Engineer: A phenylalanine sits on a strand at the centre of this site on endoribonuclease YbeY, from a Candidatus Manganitrophaceae bacterium.

The target sequence is: MIQVRNWTRQILLLQKFENGEVNVIFVNNRRIRDYNRDYRKIDRATDVLSFPMREGFGGDLHPDFLGDVMISLEMTEAEAKSYARAMDEQLLILLIHGILHLMGYDHEGSEAEEKKMIRRERFILKKIQDRSRGI

The starting 81-residue minibinder is: MKKFPVKIYKVTSAEYDKDGDIVSVEAVPVEEYEMDDDEELALPVSTKDTDPKRLILVEISRDGQKIYVAGRPKDGVLELR

Computed backbone of the complex, before any changes:
Amino acid sequence: MIQVRNWTRQILLLQKFENGEVNVIFVNNRRIRDYNRDYRKIDRATDVLSFPMREGFGGDLHPDFLGDVMISLEMTEAEAKSYARAMDEQLLILLIHGILHLMGYDHEGSEAEEKKMIRRERFILKKIQDRSRGI
Amino acid sequence: MKKFPVKIYKVTSAEYDKDGDIVSVEAVPVEEYEMDDDEELALPVSTKDTDPKRLILVEISRDGQKIYVAGRPKDGVLELR
Repeated sequence: MIQVRNWTRQILLLQKFENGEVNVIFVNNRRIRDYNRDYRKIDRATDVLSFPMREGFGGDLHPDFLGDVMISLEMTEAEAKSYARAMDEQLLILLIHGILHLMGYDHEGSEAEEKKMIRRERFILKKIQDRSRGI
Repeated sequence: MKKFPVKIYKVTSAEYDKDGDIVSVEAVPVEEYEMDDDEELALPVSTKDTDPKRLILVEISRDGQKIYVAGRPKDGVLELR
């Protein structure tokens, strides 16, 4: 029932952030397009954006706050349909991807870094799905 | 114009499993609206949120499917009693 909180918590614990916090932000395509243009200079909608916490910021007194993960509900729905998945499964996939980016994983770097991120994503996804099915 | 209906509930109690995941909640409705192109729904999620009275439950629905998010209300976004 409480999927996104439990999923986020499970991801953080699997990644060894016992006292971690993430700000999960849901938007539609227009809003995430604005952020993608302003932050990454790419003027188009995307499925997920990650905003890591900046060190040295005067209001940042929470070293366990990893940052923001912004997810487009419209893009999640479109991708779920395209892959013939339930919307909640697609949302979980995007949530894992976004949180790993907050933790410094980079699928756009070297081939080795991309493979490392993909392996970790698959591991986390399987762990969470097995738990939901009681396996 | 695509809109996602959103229902916000104040959590009054929660049951946790042995691993700390929420397995059930009791909650009362607070607000309903439709999320348009210019809106954001932001919810901090922490591994240490164990006081149900500090949580809200957000239901986002589409075509009979429902997604449930629980988290602390962001300052200035929602006042709960």

How do they meet?

Analyst: That is target Phe26, covered by binder Leu41, Ile60 and Val69. Binder residues 41 to 45 pair with its strand, while acidic loops face target arginines. All structures and binding effects here are computed estimates that only experiments could confirm.

Engineer: Mutations are always in the binder. Take Pro44 to Val and Lys48 to His. Pro44 rests against target Glu21, and Lys48 grazes Glu18 and Asn19. Does this mutant retain less predicted affinity than the starting design?

Analyst: No, it is predicted to hold more, and becomes the parent sequence. Val44 keeps the Glu21 contact, and His48 settles against target Asn19. Valine probably suits a strand better than proline, though either mutation could be responsible.

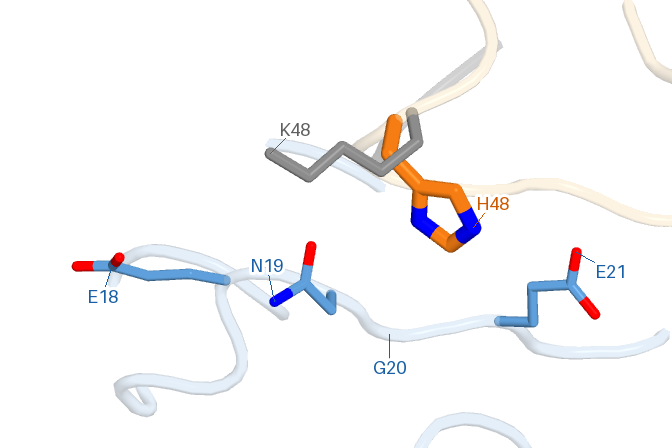
Lys48 to His near target Asn19 and Glu21, with the old side chain gray, the new one orange and target residues blue. Dashes in these pictures mark polar contacts in a single prediction; the discussion ignores those that don't recur across predictions.

Engineer: Next, Thr47 to Phe and Leu57 to Met. Thr47 touches target Arg9, Leu12 and Leu13 and hydrogen-bonds to the Glu18 and Gly20 backbone; Leu57 brushes Ile2. Is this mutant expected to bind less well than the parent sequence?

Analyst: Yes, weaker binding is predicted. Met57 meets target Ile2 and Phe47 still touches the leucines, but the bonds to Glu18 and Gly20 disappear. Losing threonine's hydroxyl is a plausible cause.

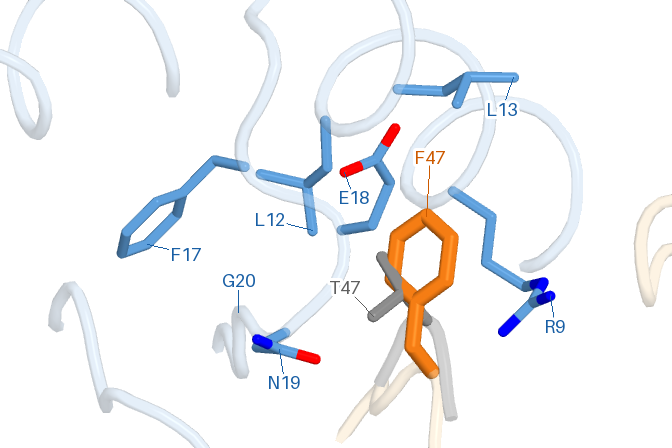
Thr47 to Phe among target Leu12, Leu13, Glu18 and Gly20.

Engineer: Ile22 to Val and Val45 to Phe? Ile22 lies against target Ile2 and Arg5, while Val45 touches Arg5 and Thr8 and pairs with Val22. Does recognition improve?

Analyst: No, predicted recognition worsens. Position 22 keeps its contacts and Phe45 also reaches target Val4 and Val24, but binder Tyr68 loses its backbone bonds to Gln3 and Val4. The ring may crowd the interface, although the shorter residue 22 could also contribute.

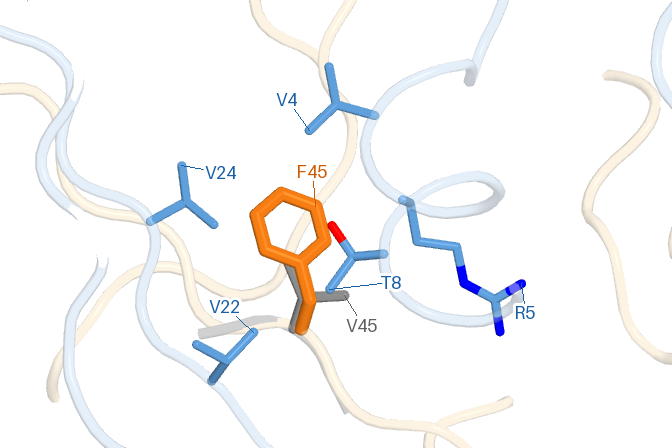
Val45 to Phe beside target Val4, Arg5, Thr8 and Val24.

Engineer: Asp19 and Glu40 form salt bridges with target Arg131 and Arg31, respectively. True or false: Asp19 to Asn with Glu40 to Arg changes binding very little.

Analyst: True, as modelled, so the parent sequence stays. Both bridges go, but hydrogen bonds to target Arg9 and Tyr35 survive, and binder Lys2 gains a bridge to Glu77. That may compensate, or exposed bridges may be worth little.

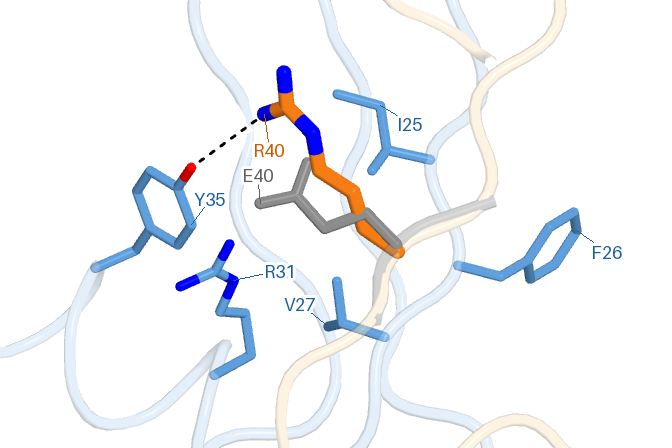
Glu40 to Arg near target Ile25, Arg31 and Tyr35.

Engineer: Asp37 touches target Arg30 and sits near the like-charged Glu74; Leu57 skims Ile2. Would Asp37 to Glu with Leu57 to Ala bind any differently?

Analyst: No, essentially no differently in the prediction, and neither is kept. Glu37 bridges to target Arg30, while Ala57 loses touch and binder Glu40 loses some packing. Small gains and losses may cancel.

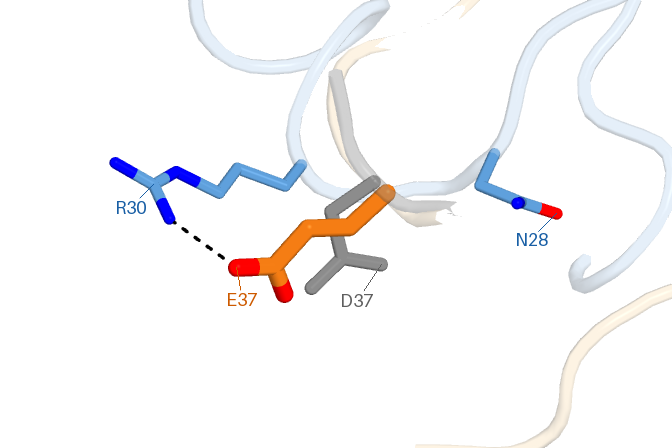
Asp37 to Glu near target Asn28 and Arg30.

Engineer: Now Ile22 to Tyr and Leu57 to Trp, where both old residues reach target Ile2, the leucine only faintly. Does the mutant retain less computed affinity?

Analyst: Yes, it is predicted to retain less. Tyr22 keeps target Arg5 and Asn6 but loses Ile2, and Trp57 touches Met1 instead. The rings may fit around Ile2 less well than the branched chains do.

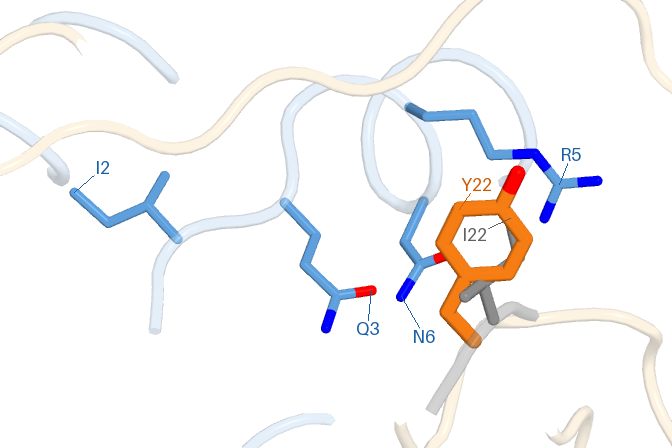
Ile22 to Tyr near target Ile2, Arg5 and Asn6.

Engineer: Consider Met35 to Gln and Gln65 to Val. Met35 contacts target Val27, with a backbone bond to Asn28; Gln65 just reaches Met87. Is poorer binding expected?

Analyst: Yes, far poorer binding is expected. The model finds no reliable placement, so there are no new contacts to read. Polar glutamine may be unsuited to target Val27, but Val65 cannot be excluded.

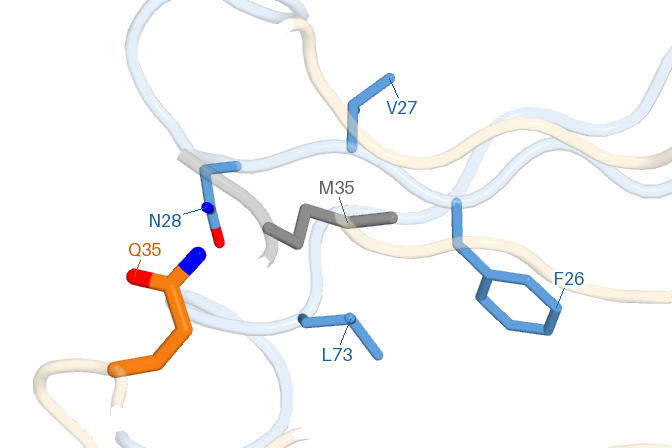
Met35 to Gln, overlaid on the parent's pose, near target Phe26, Val27 and Asn28.

Engineer: Val25 touches target Ile2, and Leu43 pairs its backbone with Val24. Does Val25 to Glu with Leu43 to Asp improve recognition?

Analyst: No, computed recognition worsens sharply. Glu25 bonds to the target Met1 backbone, but Asp43 loses the pairing. The binder shifts, and its Phe4 leaves Leu73, Glu74 and Met87. Aspartate, charged and a poor strand former, probably disrupts the shared sheet.

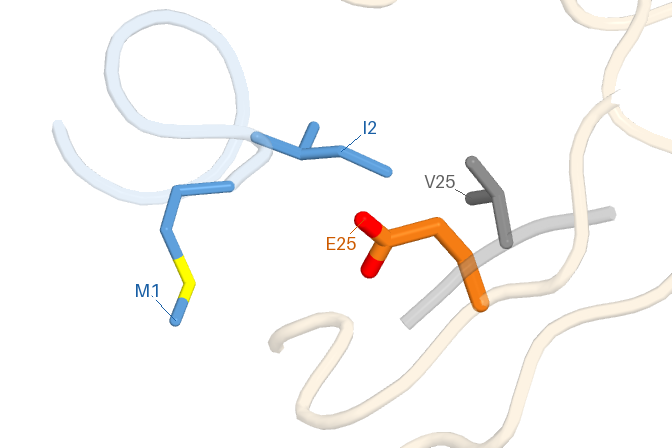
Val25 to Glu beside target Met1 and Ile2.

Engineer: Again Val25 starts against target Ile2, and the Asp36 backbone bonds to Asn28. True or false: Val25 to Ala with Asp36 to Glu changes little.

Analyst: True, by prediction, and the parent sequence stands. Ala25 loses target Ile2 and Glu36 only grazes Asn28, so both contacts appear dispensable.

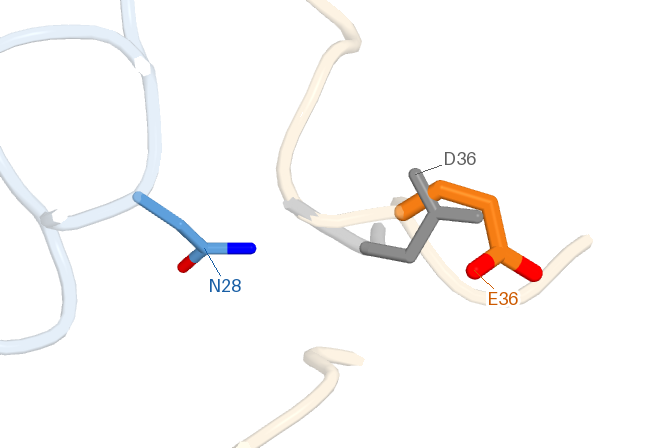
Asp36 to Glu beside target Asn28.

Engineer: Would Leu43 to Gln with Gln65 to Met bind differently? The originals pair with target Val24 and brush Met87, respectively.

Analyst: Yes, far more weakly in the model. Met65 meets target Asp88, but Gln43 loses the pairing, and the binder again shifts, pulling its Phe4 away. Two polar replacements with similar effects suggest that leucine's hydrophobic side chain holds this strand in place, though neither comes alone.

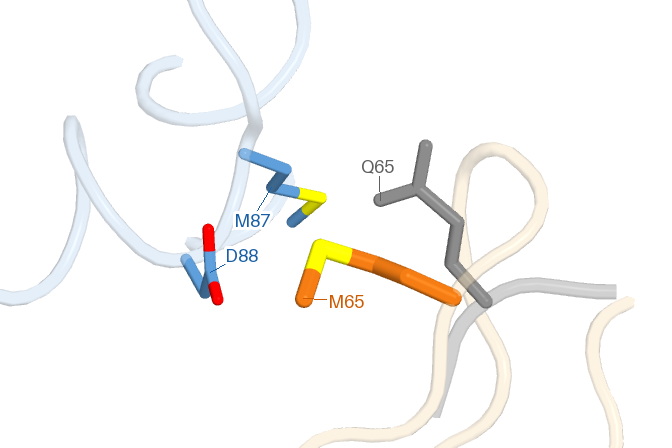
Gln65 to Met near target Met87 and Asp88.

Engineer: Try Val44 to Tyr and Ile67 to Thr. Val44 touches target Glu21; Ile67 nestles against Met87 and Leu91. Is the mutant predicted to retain less affinity?

Analyst: Yes, much less is predicted, with no dependable binding arrangement. Threonine may be too small and polar for that hydrophobic patch, or tyrosine too bulky at 44.

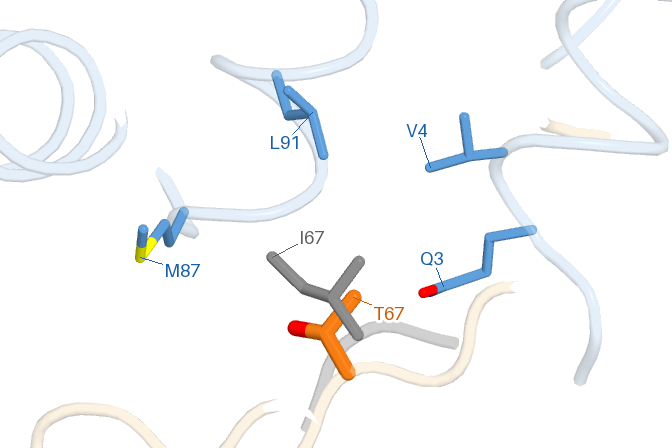
Ile67 to Thr, overlaid on the parent's pose, near target Met87 and Leu91.

Engineer: Asp37 to Ser and Glu39 to Ile? Asp37 lies against target Arg30, and Glu39 skims Phe26 and Val27. Would this mutant be expected to bind less well?

Analyst: Yes, much weaker binding is predicted, and the complex cannot be placed with confidence. Removing two acids near target arginines may matter, but these modest contacts hardly explain so large a drop.

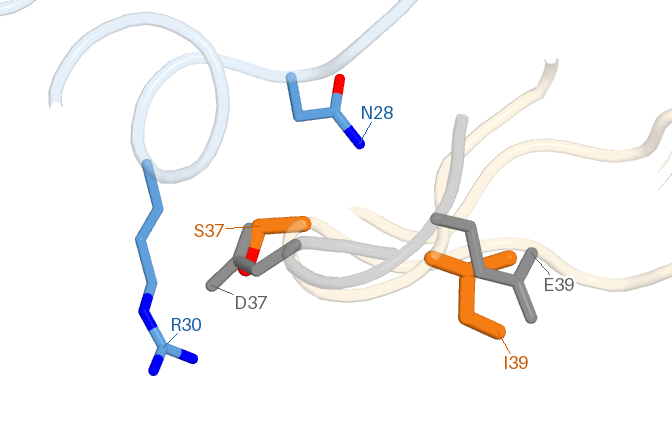
Asp37 to Ser and Glu39 to Ile, overlaid on the parent's pose, with target Asn28 and Arg30.

Engineer: Leu41 covers target Phe26 and pairs with its backbone; Ile67 contacts Met87 and Leu91. Does Leu41 to Asp with Ile67 to Met improve recognition?

Analyst: No, predicted recognition is far worse, and no trustworthy pose emerges. Burying a charge against target Phe26 is likely costly, although methionine may also fit poorly at 67.

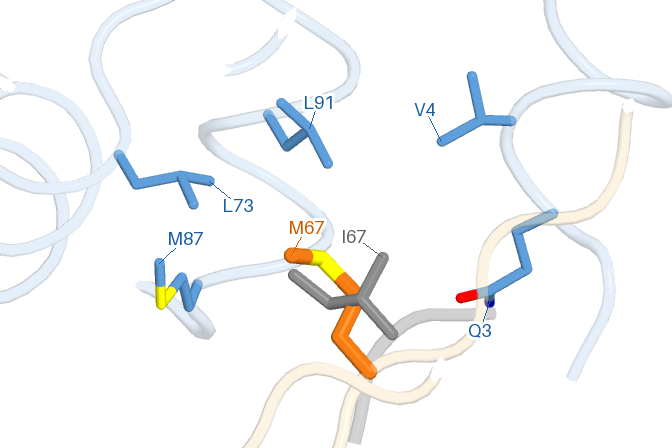
Ile67 to Met near target Val4, Met87 and Leu91.

Engineer: The Gly20 backbone bonds to target Arg5, and His48 rests on Asn19. True or false: Gly20 to Gln with His48 to Ile changes little.

Analyst: False; modelled binding deteriorates greatly, leaving the binder's position uncertain. The loop may need a backbone shape that glycine permits, but losing histidine could matter too.

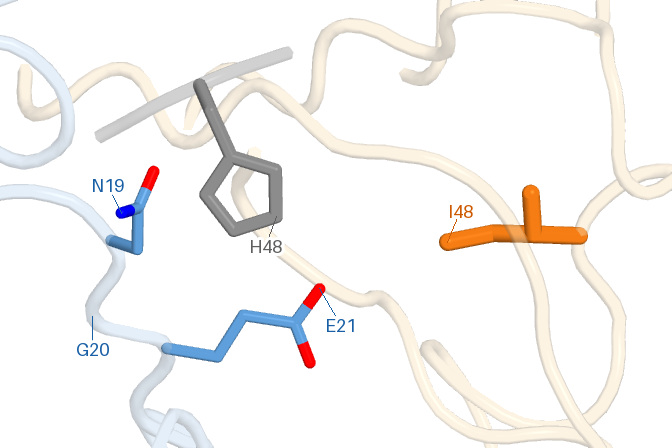
His48 to Ile, overlaid on the parent's pose, near target Asn19 and Glu21.

Engineer: Thr50 has no lasting target contact. Tyr68 touches target Met1 and Ile2 and pairs with Gln3 and Val4. Would Thr50 to Glu with Tyr68 to Trp bind differently?

Analyst: Yes, more strongly by prediction, making this the parent sequence. Glu50 forms a salt bridge with target Arg5, Trp68 keeps Met1 and the pairing, and binder Ser46 gains a hydrogen bond to Glu21. The new charge pair is a plausible reason, though tryptophan may share the credit.

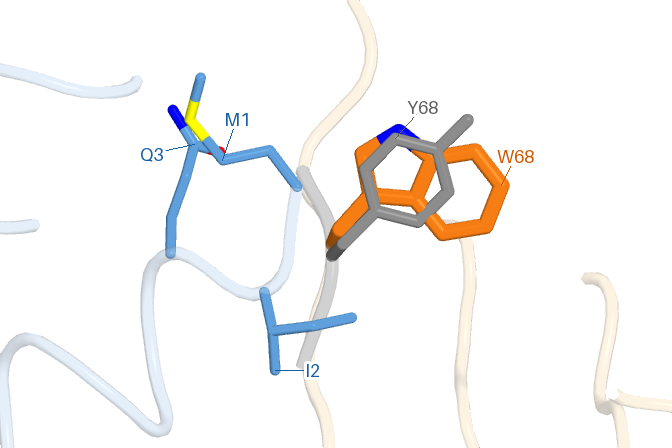
Tyr68 to Trp beside target Met1, Ile2 and Gln3.

Engineer: Now Phe4 to Trp and Asp38 to Glu. Phe4 sits against target Asn28, Leu73, Glu74 and Met87; Asp38 grazes Arg30 and Arg31. Does the mutant retain less modelled affinity?

Analyst: No, predicted affinity is about the same, and neither is adopted. Trp4 hydrogen-bonds to target Asn28 and reaches Glu77, while binder Met35 loses its Asn28 bond. Glu38 stays peripheral. Either ring seems to suit this patch.

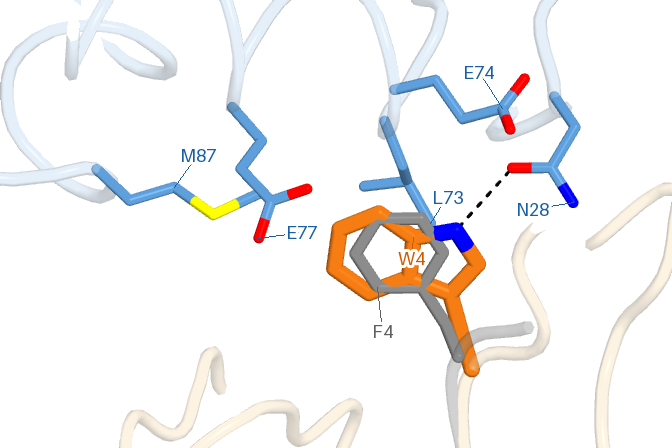
Phe4 to Trp among target Asn28, Leu73, Glu74, Glu77 and Met87.

Engineer: Glu39 skims target Phe26 and Val27, and Asp63 sits near the like-charged Glu77. Is Glu39 to Ile with Asp63 to Asn expected to bind less well?

Analyst: No, comparable binding is expected, and the parent sequence is unchanged. Both new residues are marginal to the interface, and removing the repulsion brings no evident gain. Since Ile39 is tolerated here, the earlier drop may owe more to Ser37 or that combination.

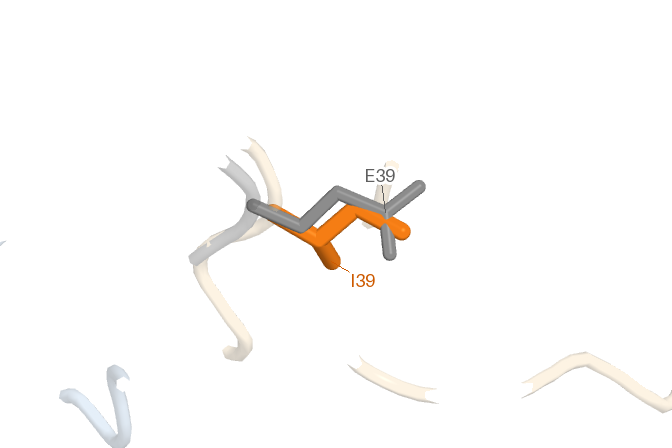
Glu39 to Ile, with no target residue close enough to draw.

Engineer: Does Ile22 to Val with Asp37 to Glu improve recognition? Ile22 contacts target Ile2, Arg5 and Asn6, and Asp37 touches Arg30.

Analyst: No, it worsens in the prediction. Both positions keep those partners, but binder Glu40 loses packing against target Val27, Arg31 and Tyr35. Glu37 is tolerated in an earlier mutant, whereas every mutant replacing Ile22 fares worse, which suggests that isoleucine's exact shape matters.

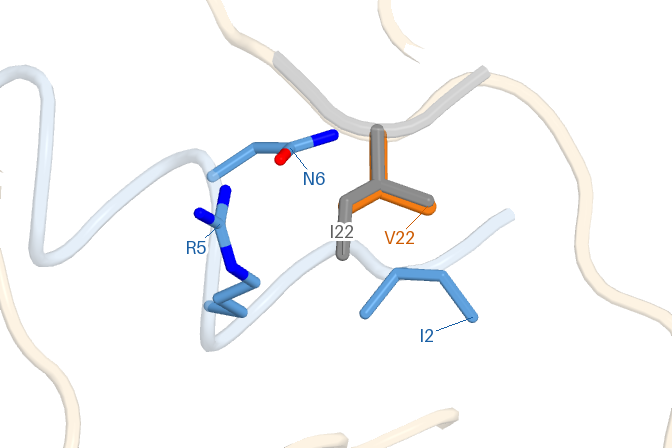
Ile22 to Val near target Ile2, Arg5 and Asn6.

Engineer: Pro5 makes no stable target contact; Met35 touches target Leu73 and bonds to Asn28 through its backbone. True or false: Pro5 to Lys with Met35 to Leu changes little.

Analyst: False; predicted binding improves, and both are kept. Leu35 lies against target Val27 and retains the Asn28 bond, while Lys5 stays off the target. Leucine may fit better, or replacing proline may help the binder's strand; the contacts do not settle it.

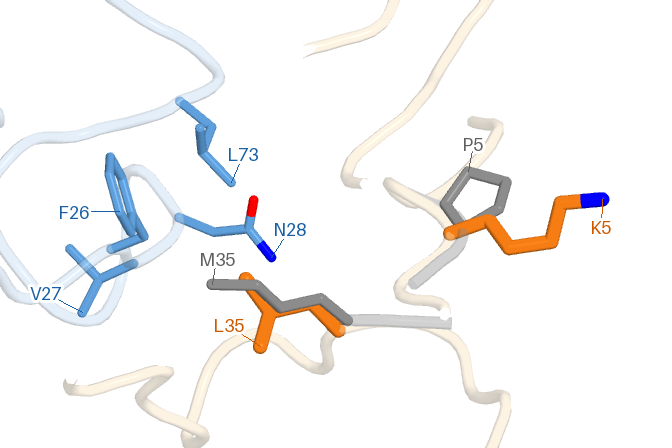
Met35 to Leu and Pro5 to Lys, with target Phe26, Val27, Asn28 and Leu73.

Engineer: Which design is best overall?

Analyst: That one, predicted to bind far better than the start. It carries Pro5 to Lys, Met35 to Leu, Pro44 to Val, Lys48 to His, Thr50 to Glu and Tyr68 to Trp.

Its sequence is: MKKFKVKIYKVTSAEYDKDGDIVSVEAVPVEEYELDDDEELALVVSTHDEDPKRLILVEISRDGQKIWVAGRPKDGVLELR

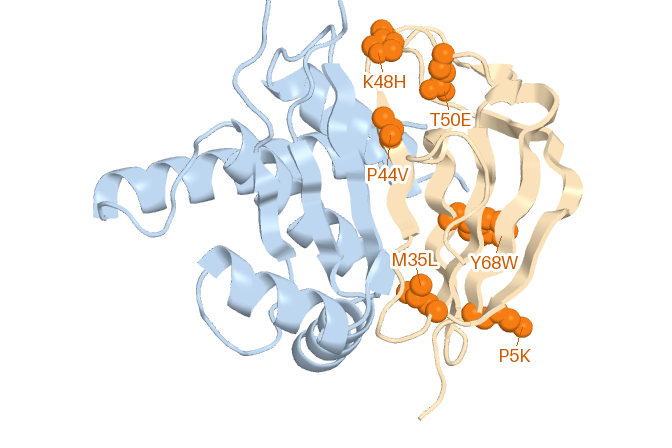
The final complex, with the target pale blue, the binder pale orange and side chains that differ from the start as orange spheres.

Engineer: What does this target want from a binder?

Analyst: The predictions favor a strand paired with target Val22, Val24 and Phe26, carrying hydrophobic Leu41, Leu43, Val44 and Val45. Around it, they favor binder Leu35 against target Val27, Ile67 against Met87 and Leu91, Ile22 against Ile2, and aromatics at binder positions 4 and 68. The binder's loops appear best with Gly20, a hydroxyl at 47, His48, and acids at 37 and 50 facing target Arg30 and Arg5, though not every salt bridge helps.

Because the mutations come in pairs, individual assignments remain inferences. The predictions argue against polar replacements at binder positions 35, 41, 43 and 67, and against large rings at 22, 44, 45 and 47.